The target is the ATP-dependent Clp protease adapter protein ClpS from Micrococcaceae.

Target sequence: MSVLTSHDPTAPRAAGPAPGEAVPGGATDTAVLERPREDLALDRPWNVVVWNDPVNLMSYVAYVFRTHFGYSESRAHRLMLEVHERGRSVVATGTREKAELHVGAMHGYGLWATLEQAED

Starting minibinder sequence: MSKEEKRKEFKKKFDKYSKLQDEARENGDDEKYYKAYMSLEEVFGEYFKDNNSEEDLKFVIKEIAKQQKAYLKKVGLIQ

This is the structural model for those sequences.
């Protein structure tokens, strides 16, 4: 009989994350890590949400998703259908900074887009 | 081909295929819908290949909005 156990811990890792690596050329002041970040693991991703707008064509919306995000034709089409049929779709996720850039790009393409933080 | 000529060509193809797409949706004709949809993606790609400034984007956005507003008025969804 092998020792079989109930210790299947999915316990959170205790080790702190490694800091960023050396920055070439800049090496002036590395005291940038002044704040220990117990919350480094809790930035939930941010969602890029595109909303339905009846003045936009479905093929144009899909074209924007394919060309801006580099999505496949089938994925871009599916996301466009979610926008059209459900009124909205989360078309991308990422850090707050990246999601803000994507929302701005969507506005530049003439699409209705908002930023929201992902839920559990 | 001049910018003016490229925009005239875009408008001609765009008006043609957007109308076909709208008609196919009204009729429930999925095959014609997808053909028009694919043609419109090609029209956008062909135009933007060589015309990718902010002004070009505004031109295309304006044409799309104009066509869709006309369609929505035609079908009674807006005044």
């Amino acid at each position: 009989m092998s020792v079989l156990t109930s210790h299947d811990p999915t316990a959170p890792r205790a080790a702190g994350p490694a800091p960023g690596e050396a920055v070439p050329g800049g090496a002036t002041d590395t005291a940038v890590l002044e704040r220990p970040r117990e919350d480094l693991a809790l930035d939930r991703p941010w969602n890029v949400v595109v909303w339905n707008d009846p003045v936009n064509l479905m093929s144009y919306v899909a074209y924007v998703f394919r060309t801006h995000f580099g999505y496949s034709e089938s994925r871009a089409h599916r996301l466009m259908l979610e926008v059209h049929e459900r009124g909205r779709s989360v078309v991308a996720t990422g850090t707050r900074e990246k999601a803000e850039l994507h929302v701005g790009a969507m506005h530049g393409y003439g699409l209705w887009a908002t930023l929201e933080q992902a839920e559990d | 081909m001049s910018k003016e000529e490229k925009r005239k060509e875009f408008k001609k193809k765009f008006d043609k295929y957007s109308k076909l797409q709208d008609e196919a949706r009204e009729n429930g004709d999925d095959e014609k819908y997808y053909k028009a949809y694919m043609s419109l993606e090609e029209v956008f790609g062909e135009y933007f290949k060589d015309n990718n400034s902010e002004e070009d984007l505004k031109f295309v956005i304006k044409e799309i909005a104009k066509q869709q507003k006309a369609y929505l008025k035609k079908v009674g969804l807006i005044q």

Every structure here is generated by a model, and every effect on binding is a prediction drawn from those structures rather than a measurement.

The first design pairs two mutations, S18I/F44Q. The binder's S18, on helix 1, has no consistent contact with the target, while F44, on helix 2, rests against target Y60 and Y63. The pair comes out far behind the start in the prediction, and the binder can no longer be placed reliably. The likelier culprit is F44Q, which trades an aromatic ring for a polar amide beside the tyrosines, though this design cannot separate the two mutations. The starting sequence remains the reference, the best design so far.

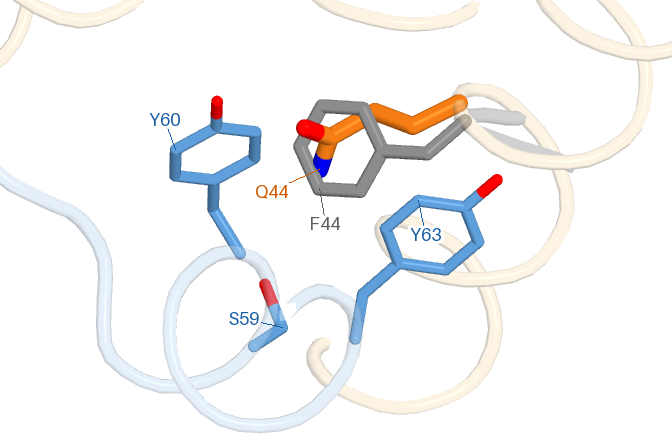
F44Q, laid onto the earlier design's pose, with the old side chain in gray, the new one in orange, and target S59, Y60 and Y63 in blue. Here and below, any dashes link polar atoms that lie close in one sampled model; the text follows the consensus of the predictions, so the two can differ.

I64W puts a tryptophan on binder helix 3, where isoleucine touches target N56 and Y60. In the prediction it lands far behind the reference, with no dependable bound arrangement to inspect. A plausible reading is that the broad indole ring does not fit the space the isoleucine occupies.

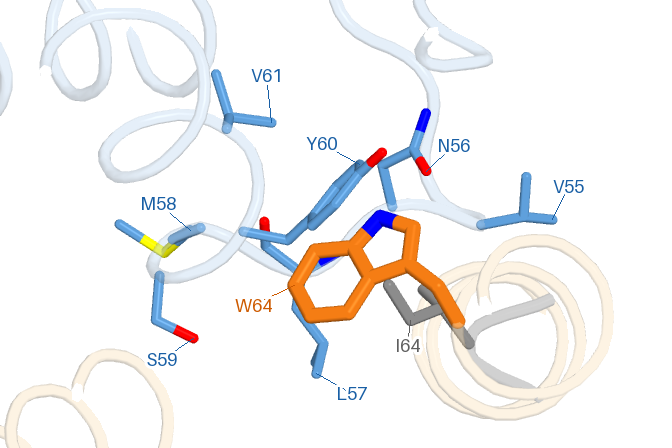
I64W, laid onto the earlier design's pose, beside the target stretch from V55 to V61.

L57I/A65K changes two positions on helix 3. The binder's L57 lies against target Y109, and its A65 only grazes target V55. This design comes out ahead in the prediction and becomes the reference. Binder I57 keeps the Y109 contact and K65 now leans on V55, although binder L72 loses touch with target P54. Lysine's long hydrocarbon stem may cover a nonpolar surface that alanine can hardly reach, but either mutation could be responsible for the gain.

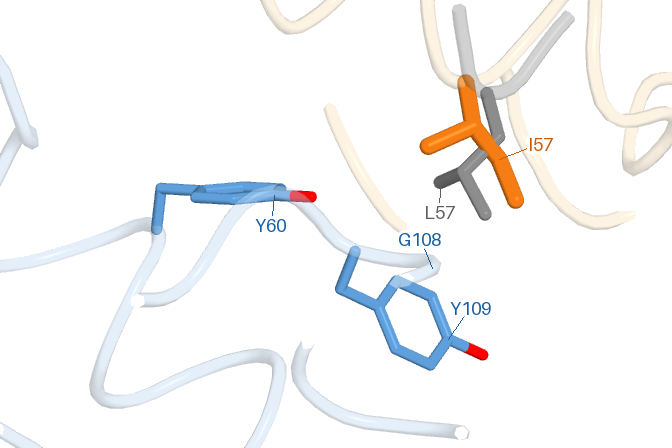
The binder's L57I mutation beside target Y60, G108 and Y109.

On helix 2, Y37V replaces a tyrosine that spreads across target S59, A62, H77 and M80. The prediction puts it far behind. Of those partners, valine keeps only S59. The site seems to need a side chain long and broad enough to reach H77 and M80, and simply being hydrophobic is not enough.

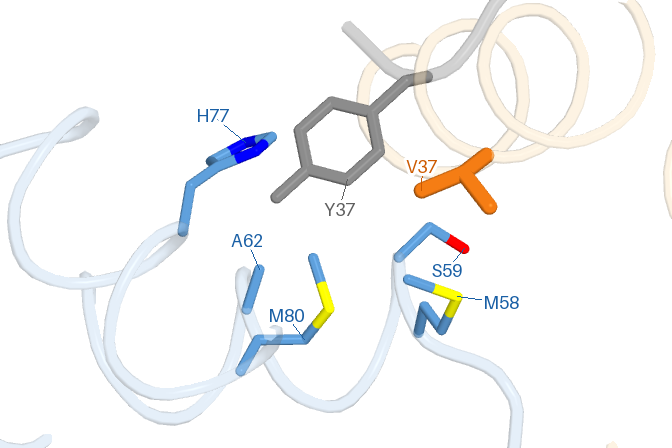
Y37V among target M58, S59, A62, H77 and M80.

F44H swaps one ring for another at a binder position that, in the current reference, meets target S59, Y60 and Y63. The design comes out far behind in the prediction, and its position on the target becomes uncertain. Histidine is smaller and more polar than phenylalanine. Together with the earlier glutamine design, this suggests that the target's tyrosines prefer a large nonpolar partner.

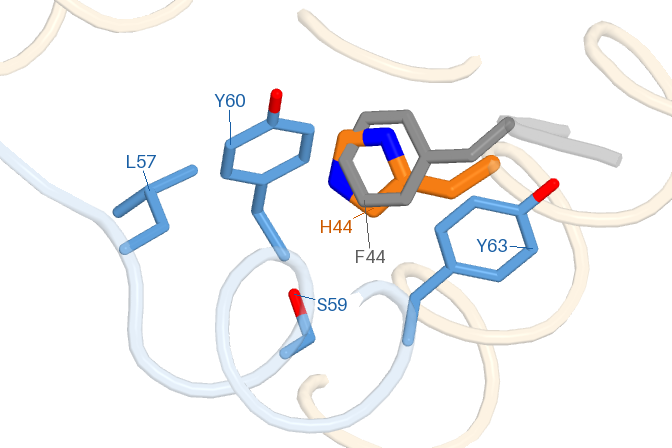
F44H with target L57, S59, Y60 and Y63.

I61V trims one carbon from a helix 3 residue that touches target Y109. The smaller residue comes out ahead in the prediction, so V61 joins I57 and K65 in the reference. It sits against target Y60 and G110 instead of Y109. Farther off, binder Y37 picks up target M58, binder E41 reaches target S59 and binder L72 regains target P54, while binder L40 leaves S59. Such scattered changes suggest that valine lets the helices settle a little differently on the target.

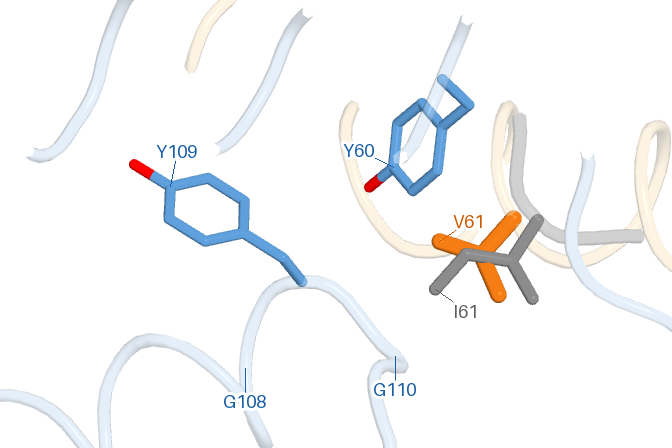
I61V near target Y60, G108, Y109 and G110.

Farther along helix 3, Q68S shortens a glutamine that lies across V55 and L57 in a target loop. It falls behind the reference in the prediction. Serine still touches V55 and makes a hydrogen bond to its backbone, but no longer reaches target L57. The new bond apparently does not repay the loss of the longer side chain.

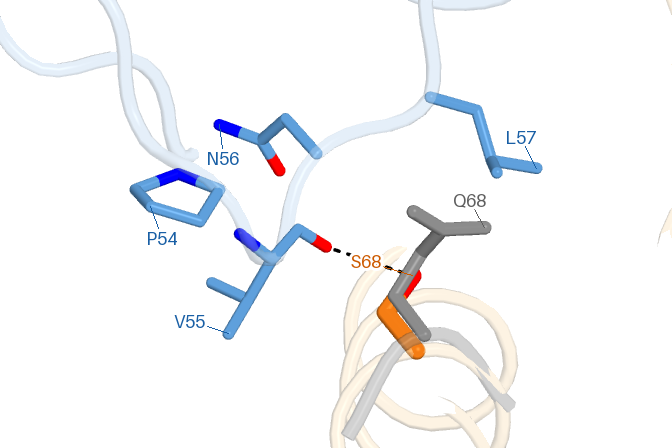
Q68S against target P54, V55, N56 and L57.

I64V removes one carbon from the binder isoleucine that now nestles against target L57 and Y60. This design finishes far behind in the prediction, with no trustworthy placement on the target. Since tryptophan also fares badly here, position 64 appears to demand a close match in size and shape. The same isoleucine-to-valine swap is favored at position 61, just a helical turn away.

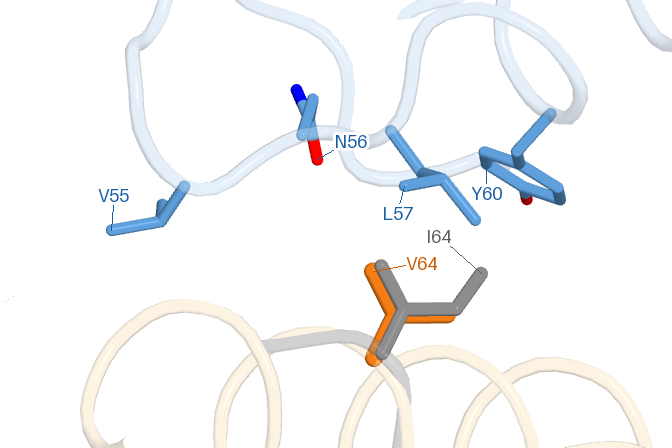
I64V, laid onto the earlier design's pose, with target V55, N56, L57 and Y60.

I64V/Q68S combines those two mutations, altering the residue that meets target L57 and Y60 and the one that meets target V55 and L57. The combination comes out far behind in the prediction. V64 retains the isoleucine's partners, and S68 bonds to the V55 backbone while giving up L57. Binder V60 gains target Y60, and binder K65 bonds to the backbone of target G110, but binder F44 and V61 lose target S59 and Y60, respectively. The rearrangement seems unable to make up for two shortened side chains.

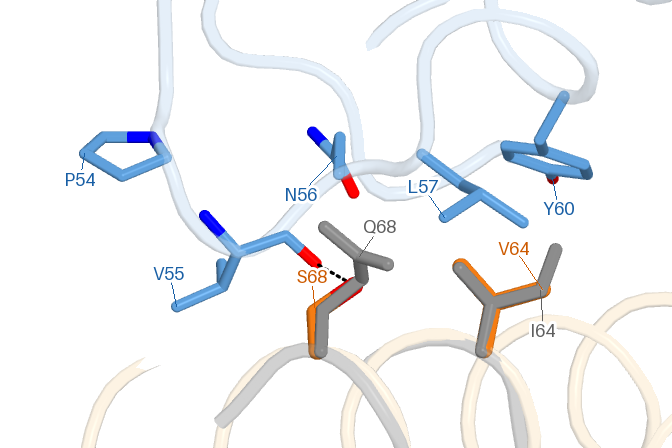
I64V/Q68S, with the old binder laid onto the new pose, beside target P54, V55, N56, L57 and Y60.

Toward the end of helix 3, L72Y replaces a leucine that rests on target P54. The prediction places it behind the reference. Tyrosine keeps that contact and adds a hydrogen bond to the P54 backbone, but binder V61 parts from target G110. Making room for the ring may nudge the helix out of its preferred position.

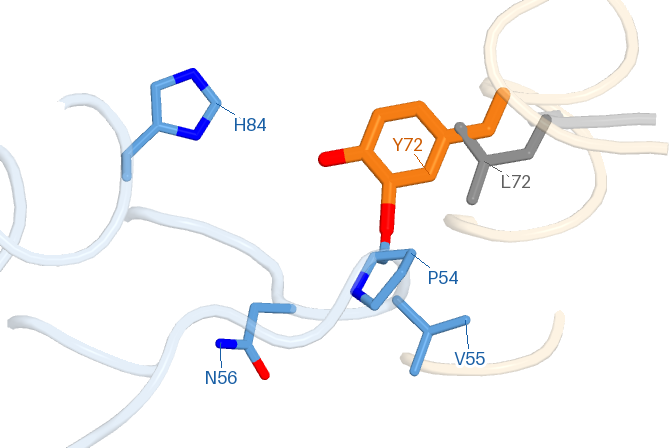
L72Y near target P54, V55, N56 and H84.

V61Q brings a polar side chain to the spot where the binder's valine meets target Y60 and G110. It comes out behind in the prediction. Glutamine stays against Y60 and forms hydrogen bonds to target N56 and the backbone of target Y109, while the G110 contact disappears. A polar group must shed water to enter an interface, and that cost, along with the extra length, may outweigh the new bonds.

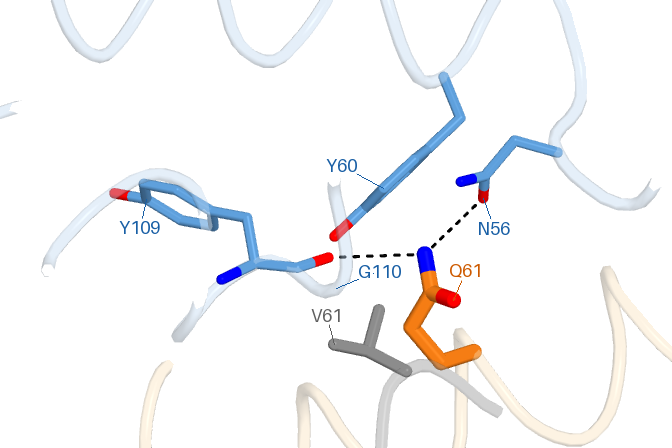
The binder's V61Q mutation with target N56, Y60, Y109 and G110.

Y33E, on helix 2, puts a glutamate in place of a tyrosine that just brushes target M58. In the prediction this design moves ahead, and it becomes the new reference. E33 has no consistent contact with the target, so its contacts do not explain the gain. A charged, helix-friendly residue may simply suit this peripheral position.

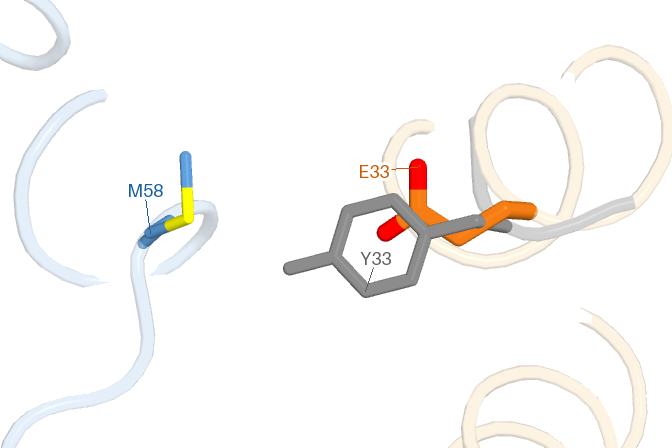
Y33E beside target M58.

Q68S is now made on the reference carrying E33, in which binder Q68 touches target V55 and L57 and also hydrogen-bonds to the backbone of target P54. As before, serine comes out behind in the prediction. It touches V55 and bonds to its backbone, but loses both P54 and L57. Glutamine's advantage probably lies in spanning more of the loop.

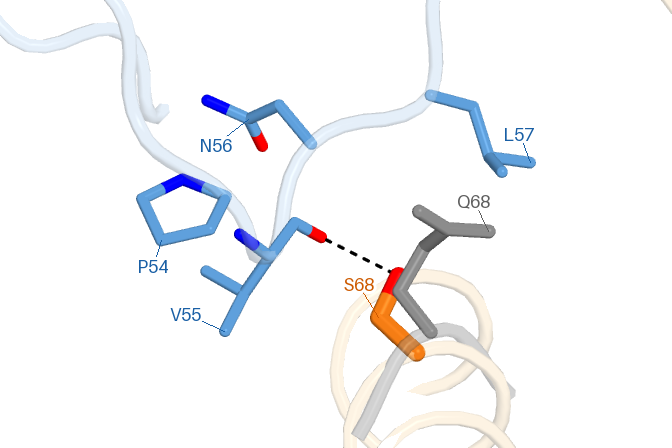
Q68S with the target's P54, V55, N56 and L57.

Q68D places an aspartate at the same position, removing the glutamine that links target P54, V55 and L57. This one drops far behind in the prediction. Aspartate only skims P54, and binder K69 and L72 lose target V55 and P54, respectively. On helix 2, binder Y37 gains a hydrogen bond to target H77 and binder F44 reaches target L57. A short, charged side chain likely suits the nonpolar loop poorly, and it cannot donate a hydrogen bond to a backbone carbonyl as glutamine can.

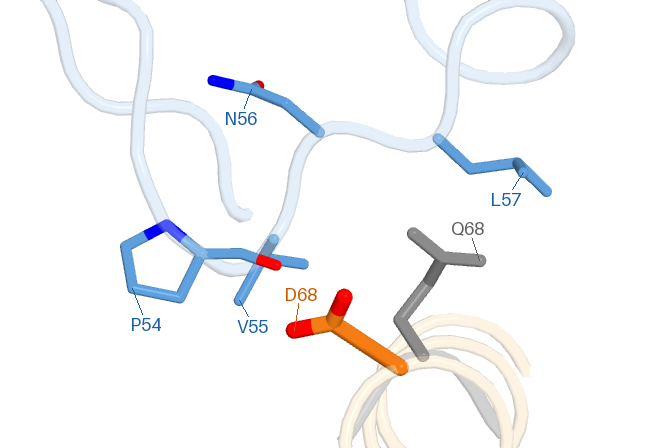
Q68D facing target P54, V55, N56 and L57.

I64V is also made with E33 in place, again shortening the isoleucine that meets target L57 and Y60. The prediction leaves it far behind the reference. Valine keeps those partners, and binder V60 even gains target Y60, so the contacts alone do not account for the loss. Valine may touch the same residues while filling the space between them less well.

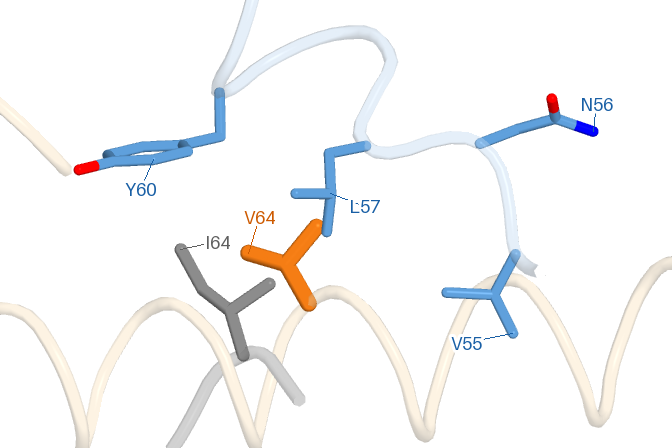
I64V among target V55, N56, L57 and Y60.

E42D/Q68S changes a helix 2 glutamate with no regular target partner, together with the glutamine that engages target P54, V55 and L57. The pair comes out behind in the prediction. D42 stays clear of the target, and S68 again touches only V55, bonding to its backbone. The result resembles Q68S alone, which suggests that E42D does little to offset it.

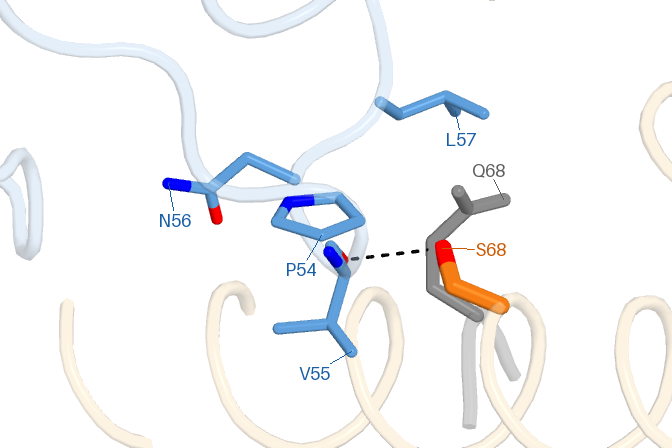
Q68S alongside target P54, V55, N56 and L57.

I64V/Q68S is applied to the reference with E33, where binder I64 meets target L57 and Y60 and binder Q68 spans target P54, V55 and L57. It ends up far behind in the prediction. V64 keeps its partners, S68 bonds to the V55 backbone, and binder K65 bonds to the backbone of target G110, while binder E41 loses target Y63. Added hydrogen bonds again seem a poor substitute for a snug fit, and I64V by itself already produces a large drop.

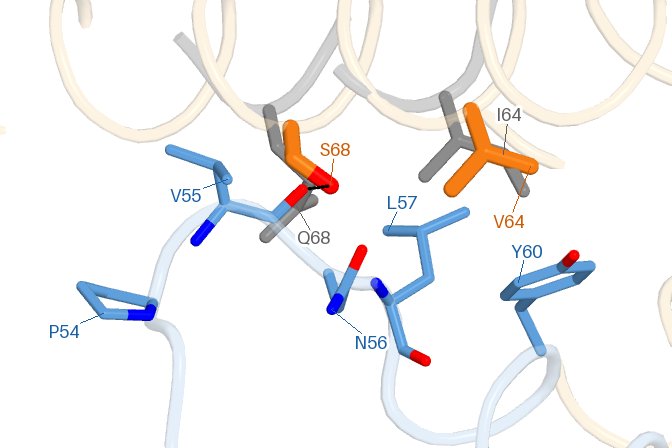
I64V/Q68S with target P54, V55, N56, L57 and Y60.

F48L exchanges the helix 2 phenylalanine that lies against target Y63 for a leucine. The design comes out behind in the prediction, leaving the reference unchanged. Leucine still touches Y63, so the difference may lie in the quality of that contact, with a flat aromatic ring matching the tyrosine better than a branched chain does.

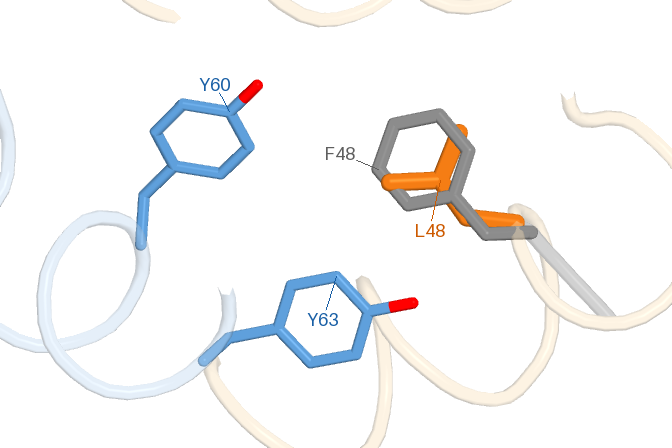
F48L, with the old binder laid onto the new pose, beside target Y60 and Y63.

The best design overall carries Y33E/L57I/I61V/A65K. It comes out far ahead of the start in the prediction, and its interface is modelled with confidence.

Final sequence: MSKEEKRKEFKKKFDKYSKLQDEARENGDDEKEYKAYMSLEEVFGEYFKDNNSEEDIKFVVKEIKKQQKAYLKKVGLIQ

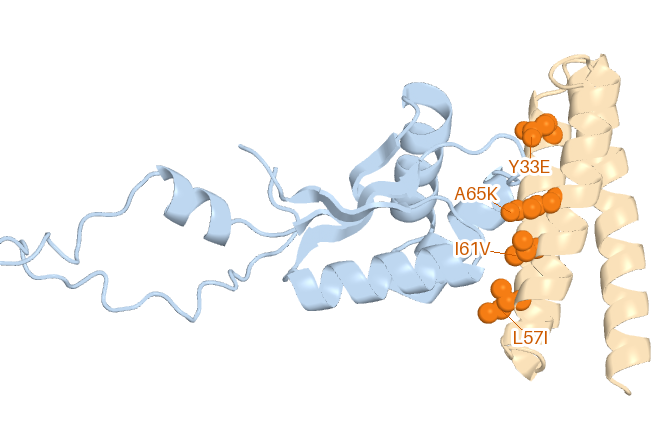
The whole final complex, with the target in pale blue, the binder in pale orange, and the side chains that differ from the start as orange spheres.

Against ClpS, the predictions favor a binder whose helix 2 presents large aromatic side chains: Y37 reaching across target M58, S59, H77 and M80, F44 against target S59, Y60 and Y63, and F48 beside Y63. Binder E41 also forms a salt bridge with target R66, and binder F14 on helix 1 touches target L57, though neither is tested by mutation.

On helix 3, the predictions favor closely matched sizes. That means isoleucine at 64 against target L57 and Y60, a compact valine at 61, a glutamine at 68 long enough to span target P54, V55 and L57, and leucine rather than tyrosine at 72. Binder I57 and K65, touching target Y109 and V55 respectively, are favored as a pair. Back on helix 2, glutamate is preferred to tyrosine at the peripheral position 33.

The changes to avoid, as modelled, are smaller or more polar replacements for the aromatics at binder positions 37, 44 and 48, a larger or smaller residue at 64, and a short or acidic one at 68. An extra hydrogen bond is no guarantee of better predicted binding here, since several designs gain one and still come out behind.